The target is a DUF4189 domain-containing protein from Gammaproteobacteria.

Target sequence: MKTQHLFLFGLMSASIFAISNSAQAEYGCQAGHIPVNQGPQQVCVADYNLPHWNQTQRKKTTGYWQKTWGAIAPSPTDAILGVAESVGSKKEAEKIAIADCKAKGGTDCEVDFAYHNQCAVMIVGSKTYQNYGNATIAEATQRGLADCNQREKGCRVYYSACAKPIYHRR
Starting binder sequence: MEVLLRFDEESATFKLGLIDSNGKPYKTISLLFKSDEEDVEESKEDIKSDLKFSYPDLKEDIEKVAEEVVKLIKKLIKEMKE

Folding the sequences together gives this model.
């Protein structure tokens, strides 16, 4: 029931073309991209007039990138999920996710997915669940739903989060 | 086929632009940020999997595009580490 509200990602197969013209006013493209029509749907493509392709957007960086970690720890017997989001180490993320699962009443909590520098989704179907990682929630969702739908029915996003790296300027 | 790559600092992902021989662009996808060149080479199969999923019409060109993407990611990572 809760993941049905998140299942808006499944709308892509049914309604992309329905939001073509009016959605251009509501759905902009991210920086450096422009919307174009490809048949009945609108997609974002690279803006070739930008001078920053195939080189860094900034001339020089003096900082560094810190990994962040997330973890997903289900308790399947109890249908409870413990999570950790954006913490400094894998070990800490796993401990937090297990503790979160147990605090919610889970009796068979185990880490199923630990991830860093990416986004994660849990896809649940009528029979199984599985975790997927990708660069964005949208892409992880597309891959996860496509895979789940090949095996079973009722596939939906149950949980999603990102553990993005943090830039530290020196 | 022209392969364009940029690093998006806000999302901490690489954004991929592909342009066919007629100048027509494909939709942009996001690729994982890897901080080390060795990790990027090891991730080539994951990149090919993403390309196959997002651009099924590329078919035999997947390998060549993936090689160019890896090359560009390594280039950008080197530039960011200076």
């Amino acid at each position: 029931m809760k993941t049905q509200h998140l299942f808006l990602f499944g709308l892509m197969s049914a309604s992309i073309f329905a939001i073509s013209n009016s959605a251009q006013a509501e759905y902009g493209c991210q920086a450096g991209h422009i919307p174009v029509n490809q048949g009945p749907q609108q997609v974002c493509v690279a803006d070739y007039n930008l001078p920053h392709w195939n080189q860094t957007q900034r001339k020089k960086t003096t900082g560094y990138w810190q990994k962040t970690w997330g973890a997903i720890a289900p308790s399947p017997t109890d249908a409870i999920l413990g999570v950790a989001e954006s913490v400094g180490s894998k070990k800490e993320a796993e401990k937090i996710a297990i503790a979160d699962c147990k605090a919610k009443g889970g009796t068979d909590c185990e880490v199923d997915f630990a991830y860093h520098n990416q986004c994660a989704v849990m896809i649940v179907g009528s029979k199984t669940y599985q975790n997927y990682g990708n660069a964005t929630i949208a892409e992880a969702t597309q891959r996860g739903l496509a895979d789940c739908n090949q095996r079973e029915k009722g596939c939906r996003v149950y949980y999603s989060a990102c553990a993005k790296p943090i830039y530290h300027r020196r | 086929m022209e392969v364009l790559l940029r690093f998006d600092e806000e999302s901490a992902t690489f954004k991929l632009g592909l342009i066919d021989s007629n100048g027509k662009p494909y939709k942009t996808i996001s690729l994982l940020f890897k901080s080390d060149e060795e990790d990027v080479e090891e991730s080539k199969e994951d990149i090919k999997s993403d390309l196959k999923f997002s651009y099924p019409d590329l078919k035999e060109d997947i390998e060549k595009v993936a090689e160019e993407v890896v090359k560009l990611i390594k280039k950008l990572i080197k530039e960011m580490k200076e």

The structures and the effects on binding described here are all computed, not measured, and any of them could be wrong.

## Design 1: S30Q/F33L

The binder's S30, in its third strand, makes a backbone hydrogen bond to the target's E139. F33, in the loop just after it, lies against the target's W65 and P165. This design swaps both. Computed binding goes down sharply, so the parent (the best design so far) remains the starting binder. The model no longer settles on a believable docked arrangement, leaving no new contacts to read. Leucine gives up the aromatic ring beside W65, which may matter, but the two swaps can't be separated.

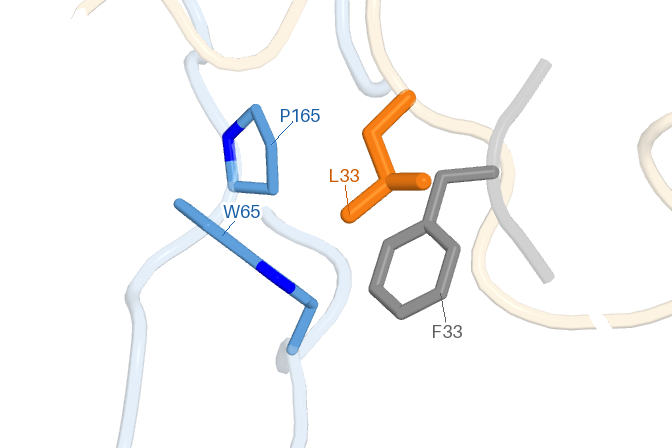
Close-up of F33L, with the old side chain gray, the new one orange and the target's W65 and P165 blue. Throughout, dashed lines are the polar contacts of just the one model drawn; some don't hold up in repeat predictions, and the text doesn't count them.

## Design 2: D50G/M80F

D50, on the binder's first helix, hydrogen-bonds to the target's N134 and forms a salt bridge with its R143. M80, on the second helix, only brushes T56 and T61. With both swapped, the design is far inferior to the parent by the score, and the parent stays. Again the predicted complex has no dependable pose. Glycine removes the negative charge that paired with R143, a plausible part of the loss, though M80F could also be responsible.

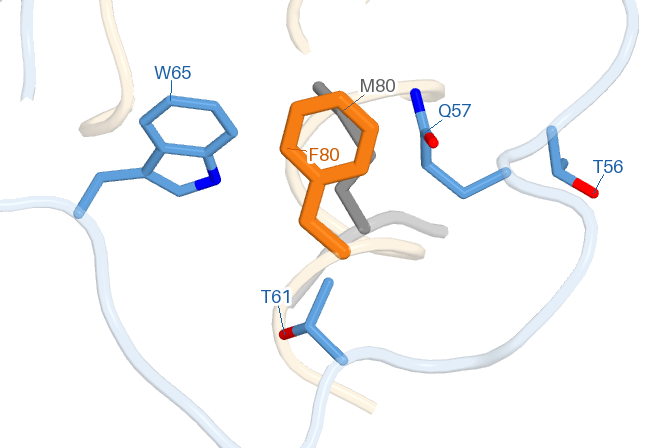
Close-up of M80F, with the target's T56, Q57, T61 and W65.

## Design 3: L76H/E82H

L76, on the second helix, sits against the target's N54 and Q55. E82, at the binder's tail end, grazes T61. Computed binding goes down plainly when both become histidine, and the parent is unchanged. Neither histidine keeps a steady contact. Elsewhere, E9 loses its salt bridge with the target's R58, and E79 loses its side-chain hydrogen bond to the backbone of T56. Trading a nonpolar leucine for a polar ring may weaken the packing at 76, but E82H shares the blame.

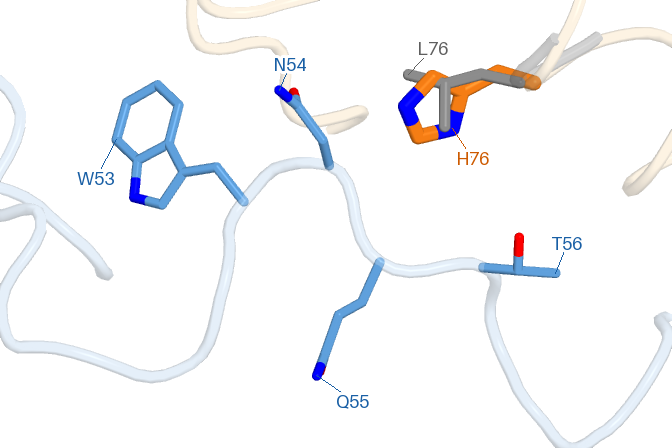
Close-up of L76H, with the target's W53, N54, Q55 and T56.

## Design 4: G17I/D50Y

G17, in the binder's second strand, lightly touches the target's A46 and W53. D50 still holds N134 and R143. This design puts a larger side chain at each position. It is far inferior by the score, and the parent stays. No trustworthy pose comes out, so the fate of either contact is unknown. The added bulk at 17 is one possible cause and the lost charge at 50 another; this pair can't tell them apart.

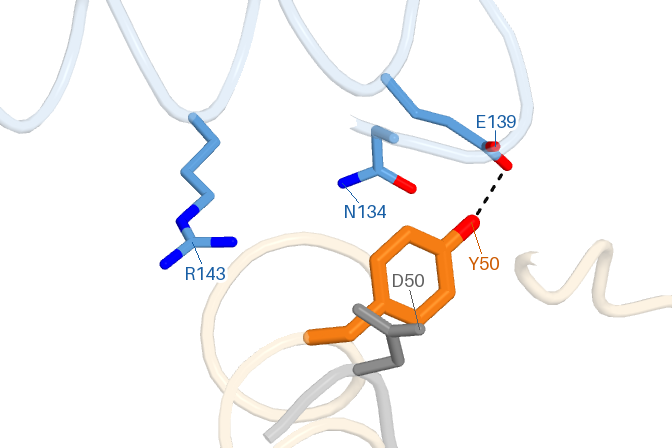
Close-up of D50Y, with the target's N134, E139 and R143.

## Design 5: G17V

Here G17 is swapped alone, with D50 left in place. The old residue is the same glycine, brushing A46 and W53. Computed binding goes down by a large margin, and the parent stays. The docked arrangement is lost once more, this time through a single swap. The likely reading is that there is no room here for even a modest side chain. That makes G17I a strong suspect in the previous design and leaves D50Y an open question.

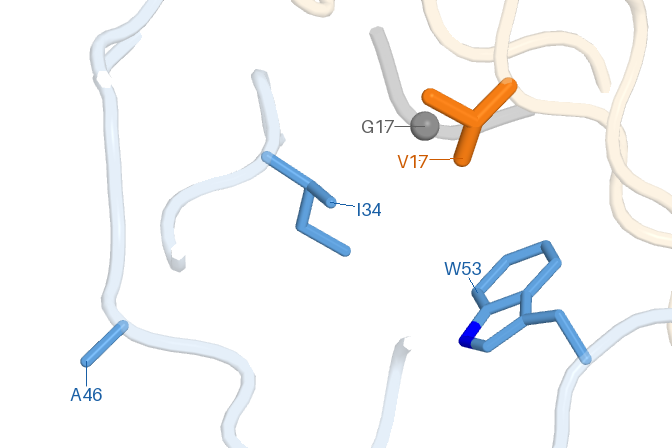
Close-up of G17V, with the target's I34, A46 and W53.

## Design 6: L32A/D39E

L32, in the loop before F33, rests on the target's Q118, N134 and A135. D39, on the first helix, has no steady contact. With both swapped, computed binding goes up by a large margin, and this design becomes the parent, carrying L32A and D39E forward. A32 keeps only A135, while E39 hydrogen-bonds to the target's H116 and F33 now also reaches N117. E9 loses R58, and D50 loses N134. Glutamate's longer side chain may explain the new bond to H116, but the gain belongs to the pair.

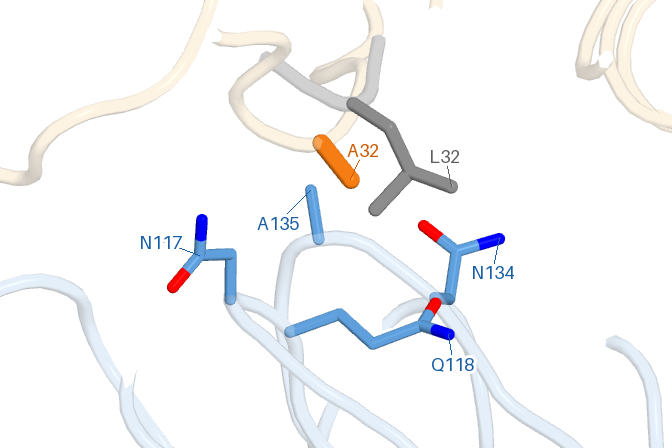
Close-up of L32A, with the target's N117, Q118, N134 and A135.

## Design 7: A12G/T28K

A12, in the second strand, lies against the target's W65 and P165. T28, in a loop, merely skims E139 in this parent. Computed binding goes down plainly with both swapped, and the parent stays. G12 has only a faint touch on P165, K28 settles against the target's W53, and the whole pose shifts. Glycine lacks the small nonpolar group that alanine offers W65, which may cost something, but the lysine came along with it.

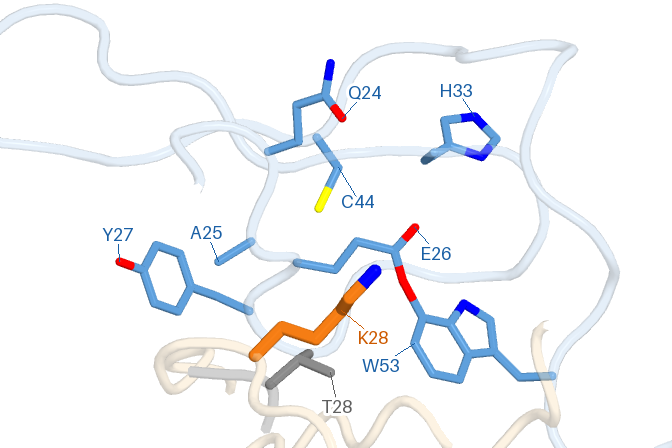
Close-up of T28K, with the target's Q24, A25, E26, Y27, H33, C44 and W53.

## Design 8: E39L/F53I

E39 holds its hydrogen bond to the target's H116. F53, further along the same helix, packs against Q142, R143 and A146. The design with both swaps is far inferior by the score, and the parent stays. L39 just grazes H116, while I53 keeps all three neighbors. D36 and D46 gain salt bridges with the target's K67 and R143, and D50 regains N134, but F33 loses N117 and P165 and S49 loses R143. Leucine's side chain can't hydrogen-bond, a likely cost at 39, though F53I isn't cleared.

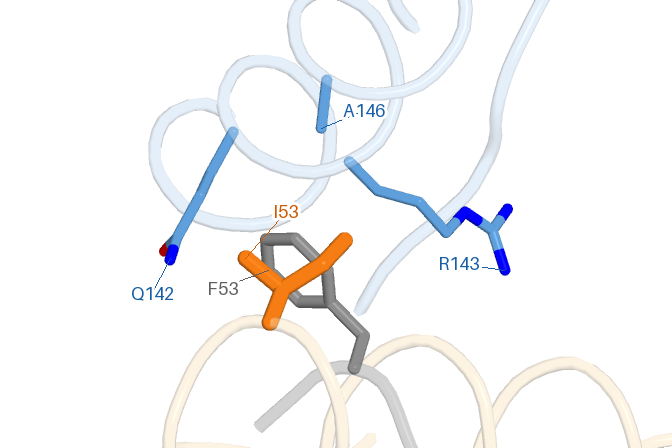
Close-up of F53I, with the target's Q142, R143 and A146.

## Design 9: L5Y/E39D

L5, in the first strand, holds the target's N54 through backbone hydrogen bonds. E39 again starts out bonded to H116. After both swaps, computed binding is level with the parent, which stays. Y5 keeps the backbone bonds and also packs against N54, while D39 forms a salt bridge with the target's K67. The pose shifts: T28 gains A46 and W53, but F33 loses N117 and P165. Aspartate preserves the negative charge, which may be why position 39 finds a new partner.

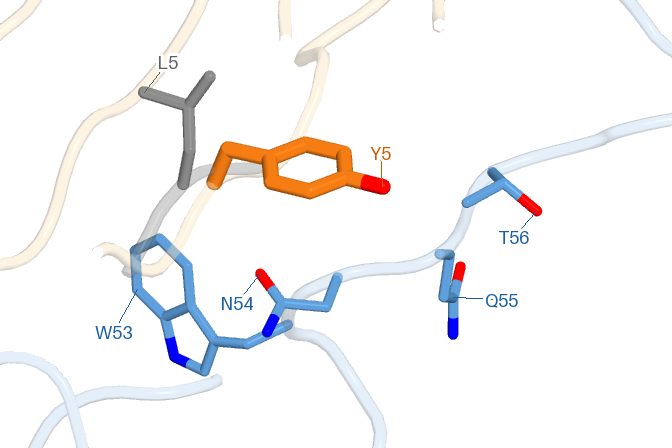
Close-up of L5Y, with the target's W53, N54, Q55 and T56.

## Design 10: K34M

K34, in the loop after F33, has no steady contact with the target. Swapped alone, it gives a design that is superior by the score, by a plain margin. K34M joins L32A and D39E in the new parent. M34 doesn't touch the target steadily either. Elsewhere, T28 gains a backbone hydrogen bond with the target's C44, and S30 gains a hydrogen bond to E139. Nothing at position 34 itself explains the improvement, so its cause stays unclear.

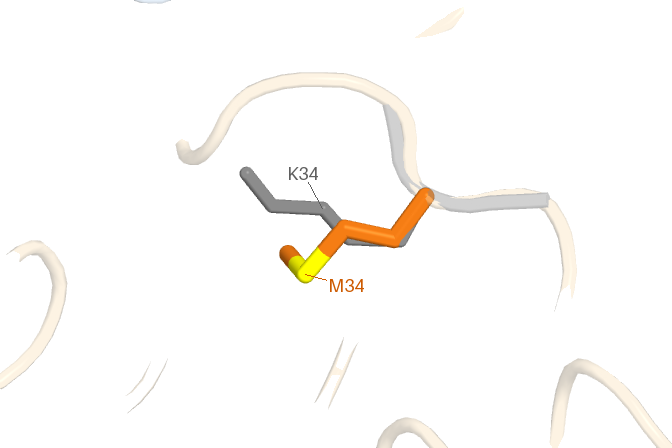
Close-up of K34M, where no target residue is near enough to be drawn.

## Design 11: F7M/L76Y

F7, in the first strand, packs against the target's W65. L76 sits on N54 and Q55. Computed binding goes down plainly with this pair of swaps, and the parent stays. M7 keeps W65, but Y76 leaves its old neighbors and only brushes W65. V3 and L5 also lose their backbone hydrogen bonds to N54. Methionine has no aromatic ring to offer W65, and tyrosine fails to replace leucine's contacts; either could contribute.

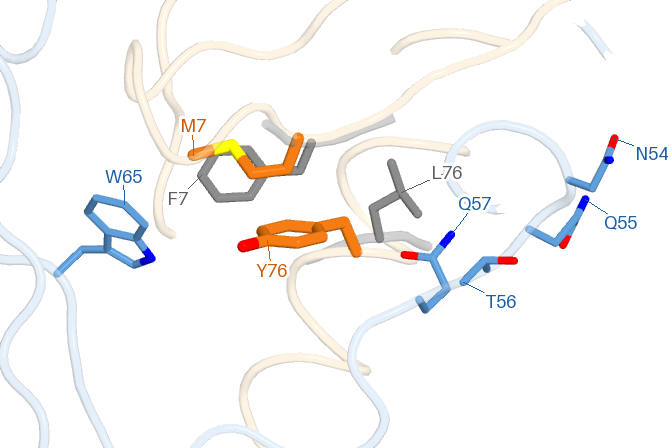
Close-up of L76Y and F7M, with the target's N54, Q55, T56, Q57 and W65.

## Design 12: L76E

Now L76 is swapped alone, giving up its packing on N54 and Q55 for a charged side chain. The score barely separates this design from the parent, which stays. E76 forms a salt bridge with the target's R58, and E82 gains a backbone hydrogen bond to K60. V3 and L5 lose their bonds to N54, just as in the previous design. Opposite charges meeting at R58 may offset the lost packing.

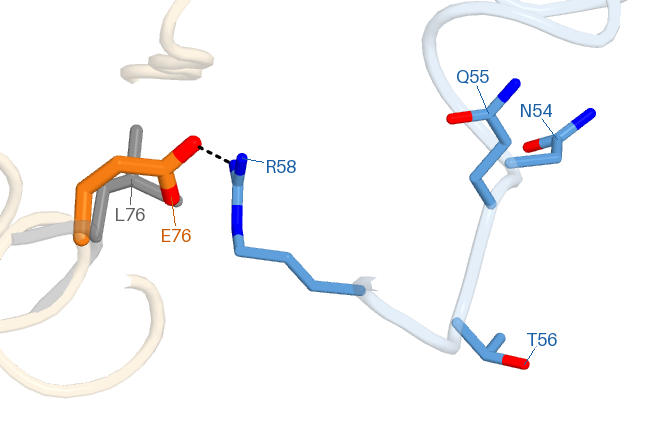
Close-up of L76E, with the target's N54, Q55, T56 and R58.

## Design 13: L4N/D50Y

L4, in the first strand, packs on the target's Y48 and W53. D50 has its salt bridge with R143. With both swapped, computed binding goes up plainly, and L4N and D50Y join the parent. N4 keeps Y48 and W53, while Y50 hydrogen-bonds to E139 and packs on E139 and R143. L76 gains Q57, even as V3 and L5 lose N54. Tyrosine can both pack and hydrogen-bond, which may suit this spot, but L4N shares the credit. D50Y is evidently tolerated here, unlike the G17I/D50Y pair.

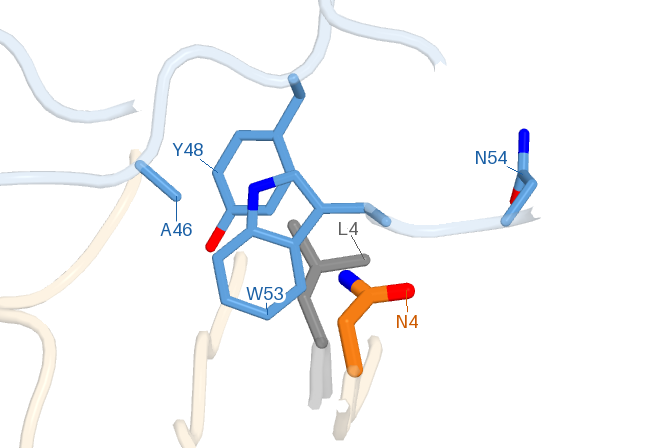
Close-up of L4N, with the target's A46, Y48, W53 and N54.

## Design 14: E82W

E82, in the tail, makes a backbone hydrogen bond to the target's K60 in this parent. Replacing it with tryptophan leaves computed binding about where it was, and the parent stays. W82 packs on the target's W65, and the bond to K60 is gone. One aromatic contact may roughly repay the lost bond.

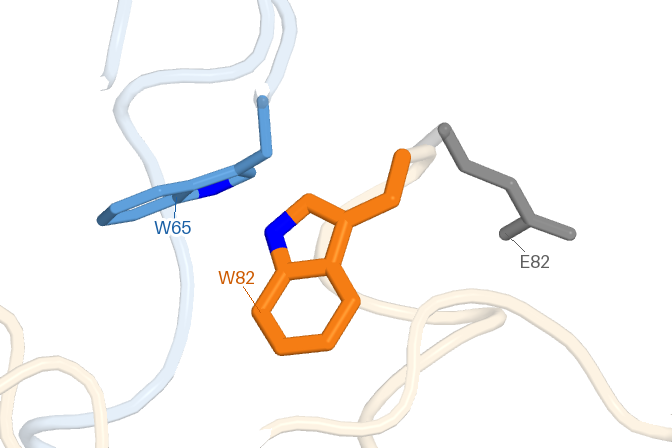
Close-up of E82W, with the old binder laid onto the new pose and the target's W65 drawn.

## Design 15: K15R/L18G

K15, in the second strand, lightly touches the target's Q30 and W53. L18, in the same strand, makes a backbone hydrogen bond to Y48. This design swaps both and is far inferior by the score; the parent stays. The model can't place the binder reliably. Arginine keeps lysine's positive charge, whereas glycine removes a whole nonpolar side chain, so L18G is the likelier culprit, but the pair doesn't prove it.

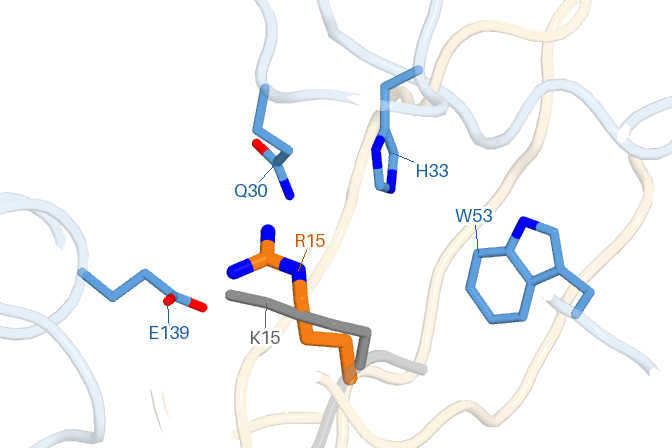
Close-up of K15R, with the variant laid onto the earlier design's pose and the target's Q30, H33, W53 and E139 drawn.

## Design 16: A12I

A12 is swapped alone, from its place against the target's W65 and P165. Computed binding goes down by a large margin, and the parent stays. No credible pose survives. Isoleucine is nonpolar like alanine, so size is the likelier problem: the space beside W65 and P165 probably can't take the extra bulk.

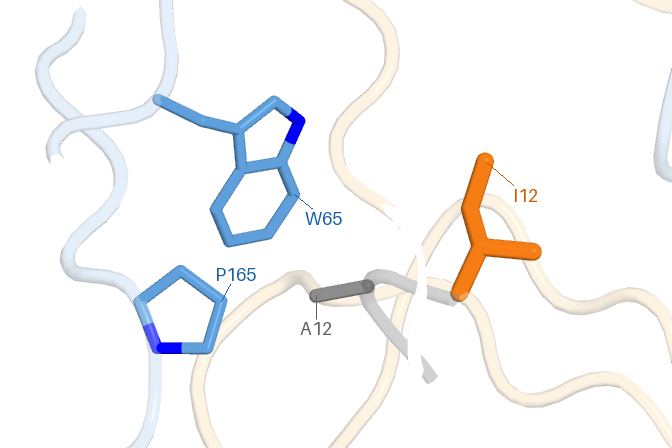
Close-up of A12I, with the target's W65 and P165.

## Design 17: E82D

E82 returns to the test with its backbone hydrogen bond to K60. Shortened to aspartate, it gives a design on a par with the parent by the score, and the parent stays. D82 lightly touches K59 and K60, and L76 loses Q57. The negative charge near two lysines is kept, which may help explain why so little changes.

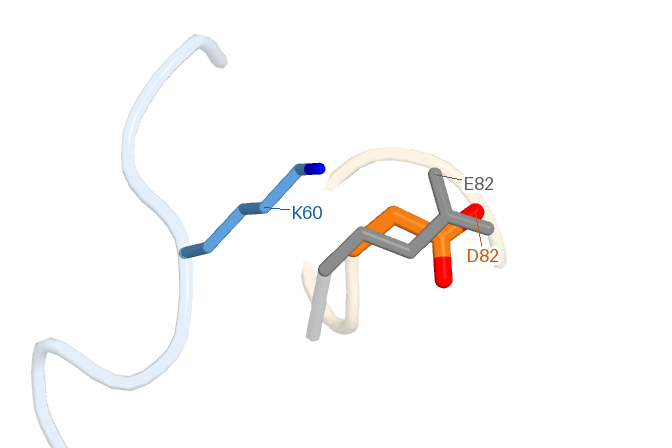
Close-up of E82D, with the target's K60.

## The best design

The parent set by L4N/D50Y is the best overall. It differs from the start by L4N/L32A/K34M/D39E/D50Y, and its computed binding is far superior.

Final binder sequence: MEVNLRFDEESATFKLGLIDSNGKPYKTISLAFMSDEEEVEESKEDIKSYLKFSYPDLKEDIEKVAEEVVKLIKKLIKEMKE

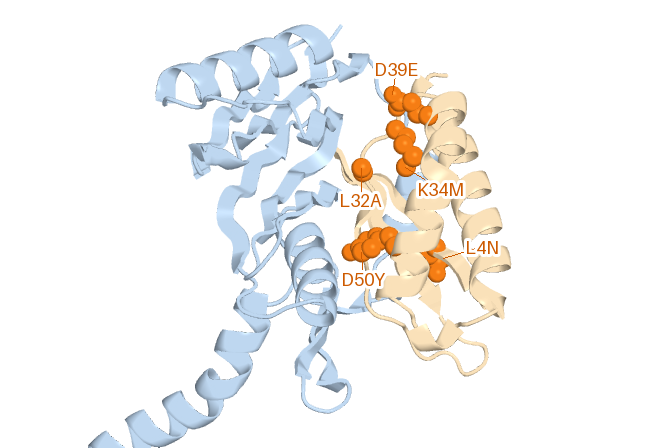
The whole final complex, with the target pale blue, the binder pale orange and the changed side chains as orange spheres.

## What this target wants from a binder

Around the target's W65 and P165, the predictions favor a snug nonpolar surface. F7 and F33 supply aromatic rings, and their replacements score worse, though only in pairs. A12 between them should stay small: isoleucine alone is ruinous by the score, and glycine does worse alongside T28K. G17, near A46 and W53, should stay glycine, since valine alone costs the pose.

On the first helix, the predictions favor an acid at 39, within reach of H116 and K67. Glutamate arrives with a large gain and aspartate holds level, while leucine falls, all in pairs. At 50, tyrosine suits E139 and R143 in the best design, although its gain came with L4N. F53 is best kept against Q142, R143 and A146, with the caution that its one swap was paired.

In the loops, alanine at 32 is enough against A135, and methionine at 34 helps for reasons the contacts don't show. N4 shows that a polar side chain can sit on Y48 and W53.

The second helix and tail are more forgiving. Position 76 accepts leucine or glutamate, but histidine and tyrosine both appear in weaker pairs. Position 82 takes glutamate, aspartate or tryptophan with little change. The backbone bonds from V3 and L5 to N54 are a poor guide, since they vanish in designs that score worse, level and better. Above all, avoid adding bulk at 12 or 17.